Minibinder variants against the thiosulfate sulfurtransferase GlpE

A helical leucine stood out in the binding site on the thiosulfate sulfurtransferase GlpE, offering a nonpolar surface among charged neighbours. A 69-residue helical minibinder lay across it.

Target sequence: MPKTFHELCDEVKVNVSECSVADVMDMIKNKEDFIMIDIREESEFKKGNIVNSVHLGKGILERDIHLLADSHDKKLVLYCGGGYRSILSADNLRKMGYTNVHSMIGGWKGWNASGGEINGEF

Starting binder sequence: SFDELMDLVVKTLYKINREGRKIIGKEVKDPELATKLSLILTREIHKIQRILFEKIRAEKRKAEKKNGD

That leucine was the target's L67, and K36, L39, I40 and R43 of the binder's second helix gathered around it. The binder's first helix reached target K31 and N52. Every binding verdict here came from a computed assessment of a predicted structure, and nothing was measured. Each design was compared with the baseline, the best design up to that point.

1. Y14→Q, in the binder's first helix, made no appreciable predicted difference. The tyrosine had rested against target V51 and N52 and hydrogen-bonded to N119. Glutamine kept only the N52 contact, and binder V10 also lost touch with target K31. The ring's extra contacts appeared dispensable, but the starting design remained the baseline.

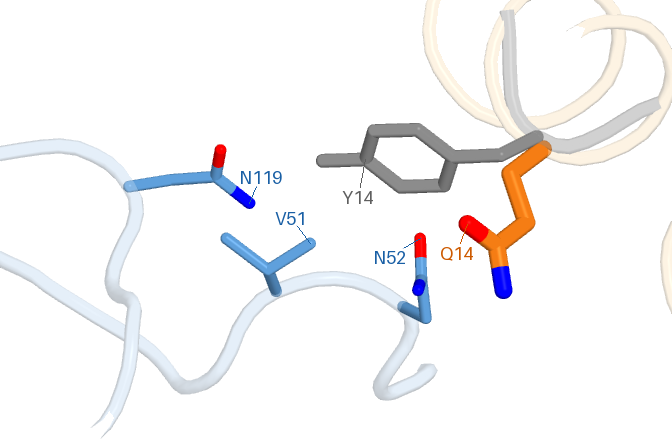
Y14→Q with target V51, N52 and N119, showing the old side chain in gray, the new one in orange and the target's residues in blue. Each close-up shows one of several predicted models, with close polar atoms joined by dashes; the description keeps to bonds found in a majority of the models.

2. F53→L, in the second helix, gave a predicted gain. Phenylalanine had leaned on target K31, whereas leucine only grazed it, and binder R57 gained a hydrogen bond to the backbone of target N30. The smaller side chain may have let this end of the helix settle more favorably. The edit was carried forward.

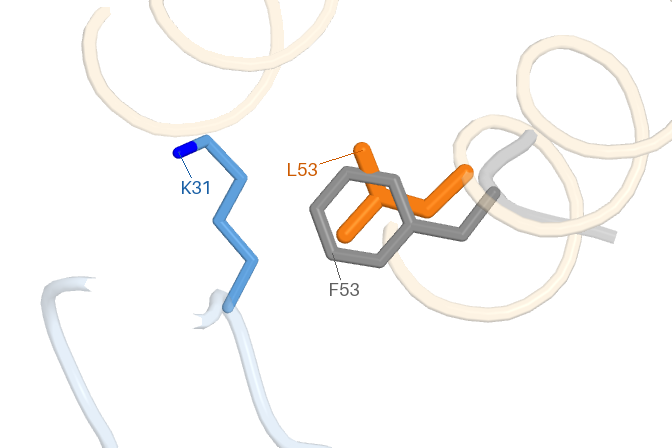
F53→L beside target K31.

3. With L39→V in the second helix, the modelled interaction got weaker. Leucine had reached target L56, L67 and L68, but valine no longer met L67. It was probably too short to cover this hydrophobic patch, and the baseline kept L39.

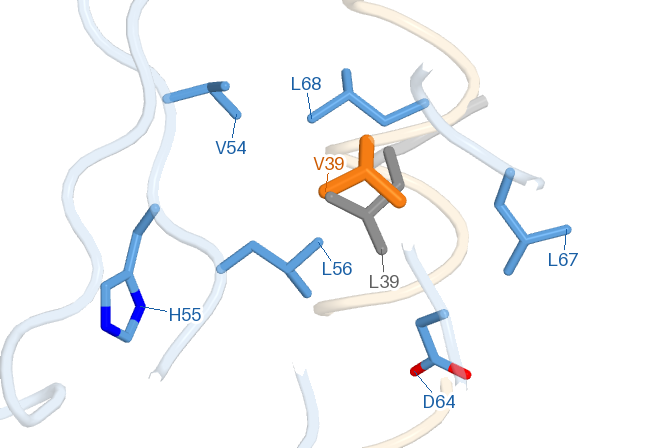
L39→V with target V54, H55, L56, D64, L67 and L68.

4. L39→W had a negative predicted effect. Tryptophan kept the leucine contacts, added target I60 and D64, and hydrogen-bonded to the backbone of H55. Meanwhile, binder R43 moved its hydrogen bond from the backbone of target L67 to that of H66, and binder Y14 and R18 lost interactions with target N119. Accommodating the large ring may have cost more than its new contacts returned, and the edit was dropped.

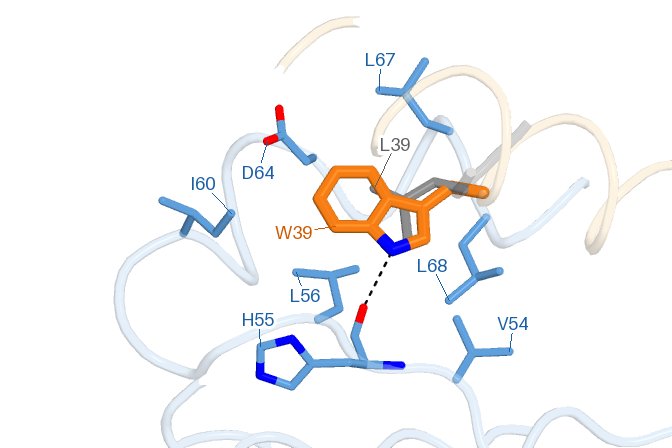
L39→W with target H55, L56, I60, D64, L67 and L68.

5. Y14→L left the modelled interaction about as strong as before. Leucine touched target N52 but gave up V51 and the hydrogen bond to N119, while binder R21 gained a hydrogen bond to the backbone of target S53. These changes may have offset each other. The baseline stayed as it was.

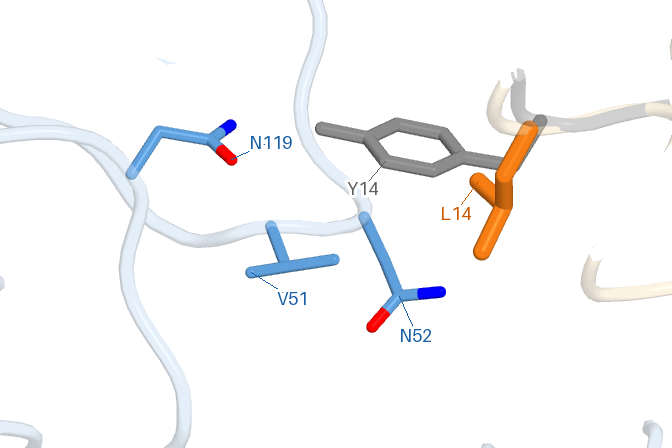
Y14→L near target V51, N52 and N119.

6. D7→L, in the first helix, brought a predicted loss. Aspartate had lain against target K31 and formed a salt bridge with it, whereas leucine made only glancing contact. Depriving the lysine of a polar partner was the likely cost, and binder D7 was retained.

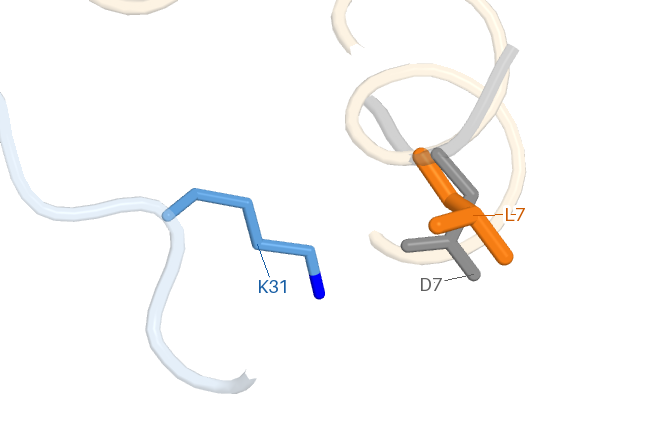
D7→L beside target K31.

7. Y14→Q, now on the baseline containing L53, had a positive predicted effect and was carried forward. Glutamine again kept only target N52. Binder R21 gained the hydrogen bond to the backbone of target S53, while binder R18 lost its hold on target N119. The R21 bond had also appeared in design 5 without a gain, so it could not be the whole explanation. The contrast with design 1 suggested that the edit's value depended on the rest of the binder.

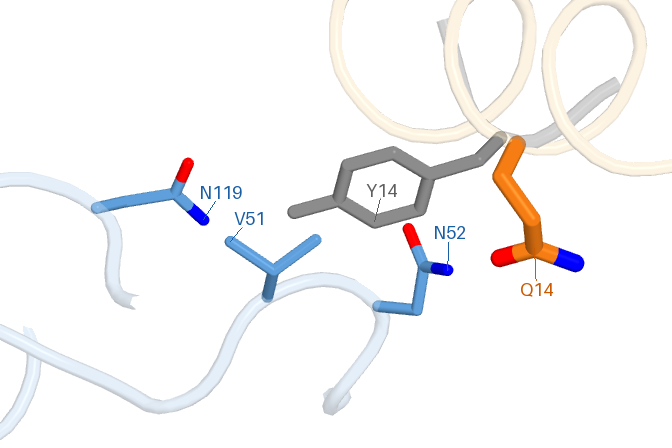
Y14→Q with target V51, N52 and N119.

8. L53→G produced a large predicted loss. Glycine had no lasting contact with the target, and binder R57 lost its hydrogen bond to the backbone of target N30, although binder R18 gained one to target N52. Since leucine had only brushed target K31, glycine's tendency to destabilize a helix was a plausible cause. L53 stayed in the baseline.

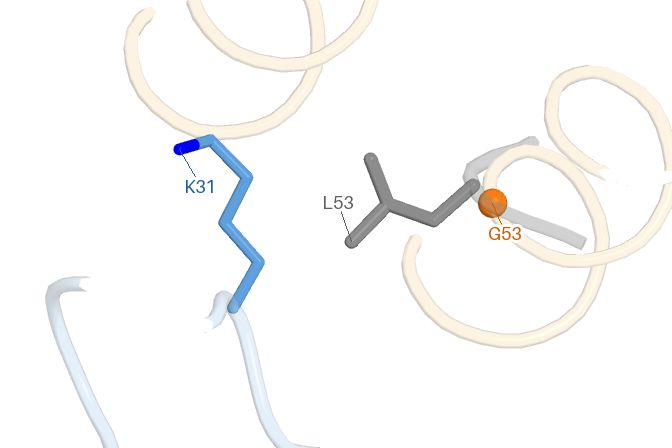
L53→G beside target K31.

9. After Q14→R, the modelled interaction got weaker. Arginine kept target N52 and recovered the V51 contact, but formed no salt bridge. The contacts did not explain the loss, though an unpaired positive charge may have been unwelcome here. The binder kept Q14.

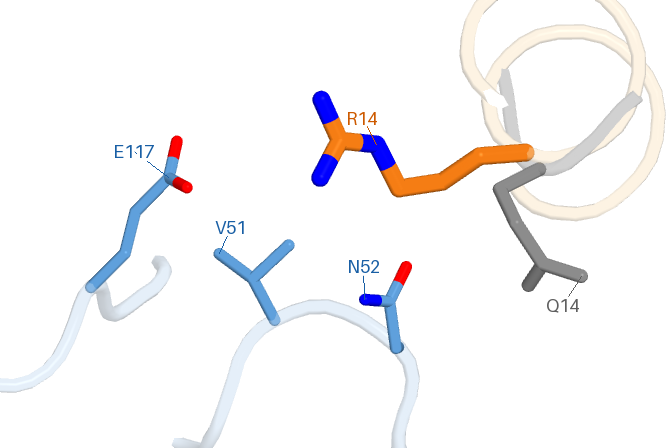
Q14→R near target V51, N52 and E117.

10. L53→I was predicted to be roughly neutral. Isoleucine skimmed target K31 just as leucine had, and binder R57 lost a hydrogen bond to that lysine's backbone at no evident cost. Either medium-sized aliphatic residue seemed to suit the position, and the baseline was unchanged.

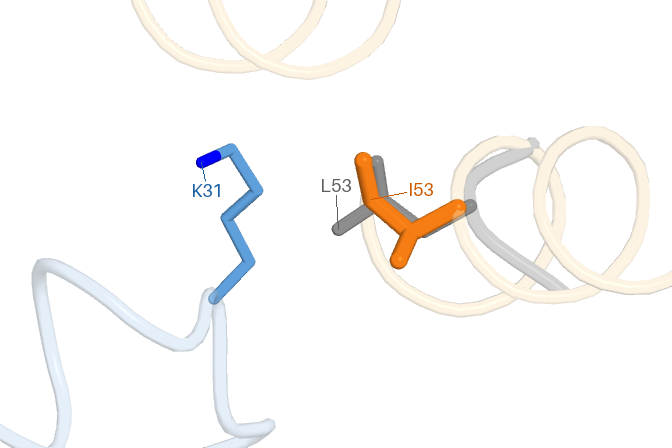
L53→I beside target K31.

11. D7→N gave neither a predicted gain nor a loss. Asparagine still lay against target K31, with a hydrogen bond replacing the salt bridge. Taken with design 6, this suggested that a polar partner for the lysine mattered more than a full negative charge. The edit was not kept.

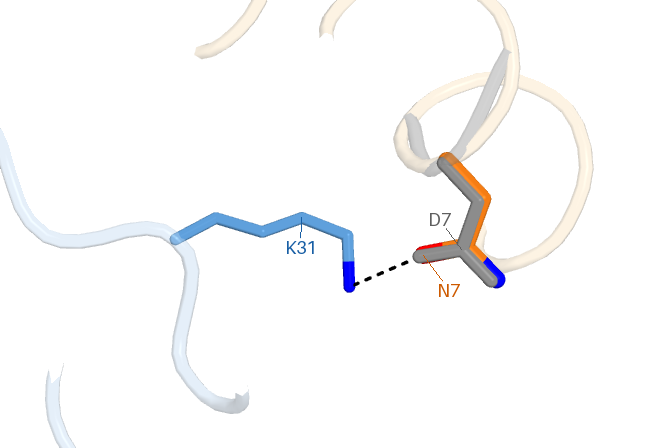
D7→N beside target K31.

12. With S38→T in the second helix, the modelled interaction got stronger, and this design became the baseline. Serine had made no consistent contact, while threonine lightly touched target V54. Its added methyl group may have filled a little space beside the valine, although so faint a contact left the reason uncertain.

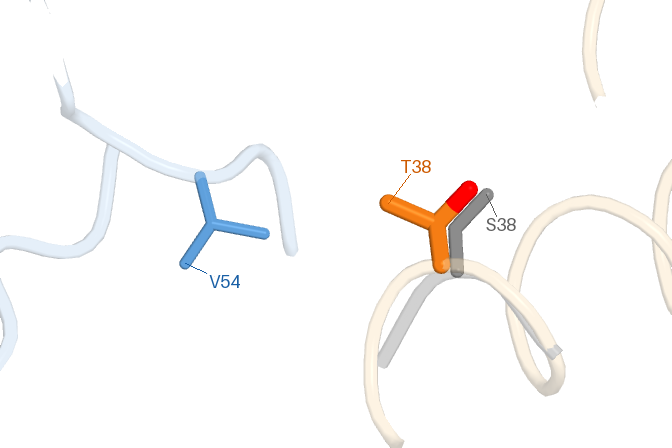
S38→T beside target V54.

13. P31→K, in the second helix, left the prediction essentially level. The proline had not engaged the target, and the binder's new lysine formed a salt bridge with target E42. Ion pairs exposed to water often contribute little, which may have been the case here. The baseline kept its proline.

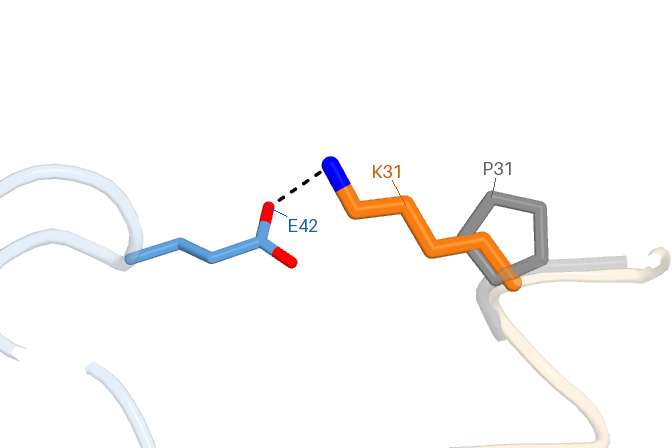
Binder P31→K with target E42.

14. The predicted effect of R21→F, in the first helix, was strongly negative. Arginine's hydrogen bond to the backbone of target S53 gave way to contacts with target F45 and F122, and binder Q14 gained a hydrogen bond to target N52. Aromatic packing apparently could not replace what the long, polar arginine supplied. The edit was discarded.

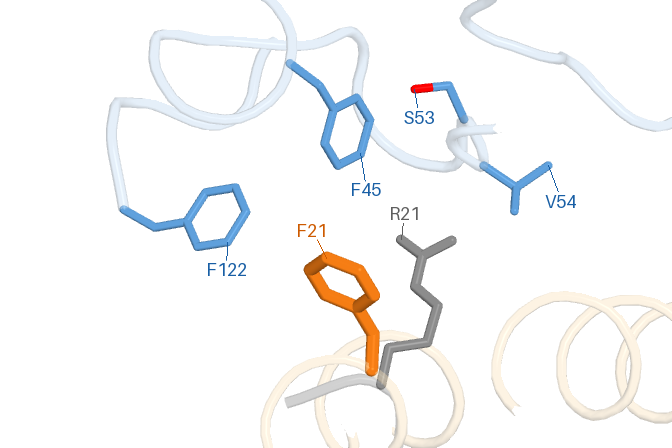
R21→F with target F45, S53, V54 and F122.

15. D69→N, at the binder's C-terminus, had no clear predicted effect. Neither side chain held a contact with the target from this loop position, so the charge probably mattered little. The baseline stood.

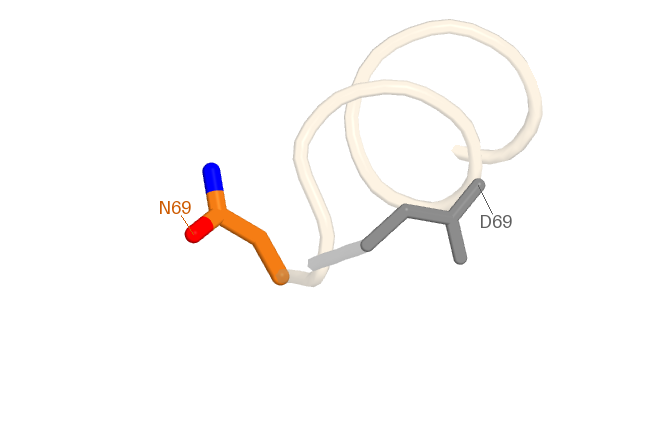
D69→N with the old binder laid onto the new pose and no target residue near enough to draw.

16. After E32→D in the second helix, the modelled interaction held steady. The shorter acid preserved the salt bridge with target R63 but sat close to the like-charged target D64. Any repulsion was apparently tolerated, and the baseline retained E32.

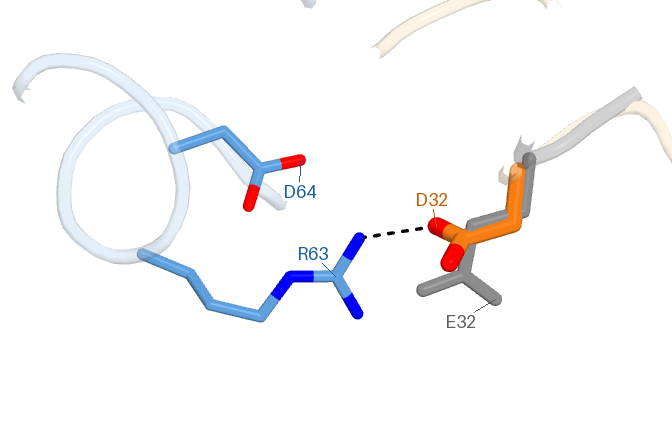
E32→D with target R63 and D64.

17. K36→Y, in the second helix, resulted in a predicted loss and was not adopted. Both side chains rested on target L67, so the contacts offered no clear cause. The flexible, positive lysine may simply have suited this surface better than a rigid ring.

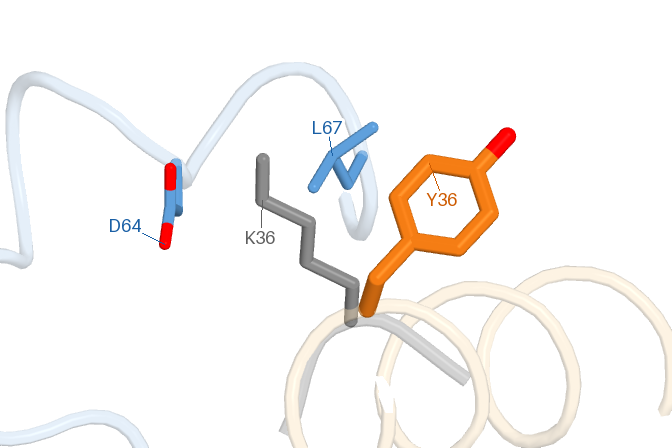
K36→Y with target D64 and L67.

The best design overall was design 12, which combined Y14→Q, S38→T and F53→L. It showed a large predicted gain over the start, and its interface was modelled with confidence.

Final binder sequence: SFDELMDLVVKTLQKINREGRKIIGKEVKDPELATKLTLILTREIHKIQRILLEKIRAEKRKAEKKNGD

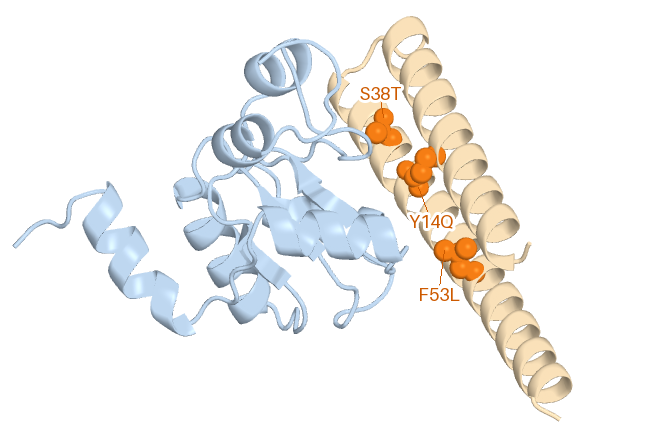
The final complex, with the target in pale blue, the binder in pale orange and the edited side chains Q14, T38 and L53 as orange spheres.

At the hydrophobic centre of the site, the predictions favored a close fit over added bulk. Leucine at binder position 39 covered target L56, L67 and L68 and did better than valine or tryptophan. Nearby, threonine was preferred to serine at 38, and lysine to tyrosine at 36. Binder I40, T42 and R43 completed this patch, while H46 met target F34 and I35 and binder R50 paired with target D33 and D70, though none of those binder positions was varied.

Around that centre, the predictions favored polar partners: aspartate or asparagine at binder position 7 for target K31, glutamine at 14 beside target N52, and arginine at 21 for the backbone of target S53. Either acid served at 32, opposite target R63. Binder position 53 did best with leucine or isoleucine, a helical turn from where R57 reached the target backbone. The substitutions most to be avoided were glycine at 53 and phenylalanine at 21, with smaller predicted losses for leucine at 7 and arginine at 14.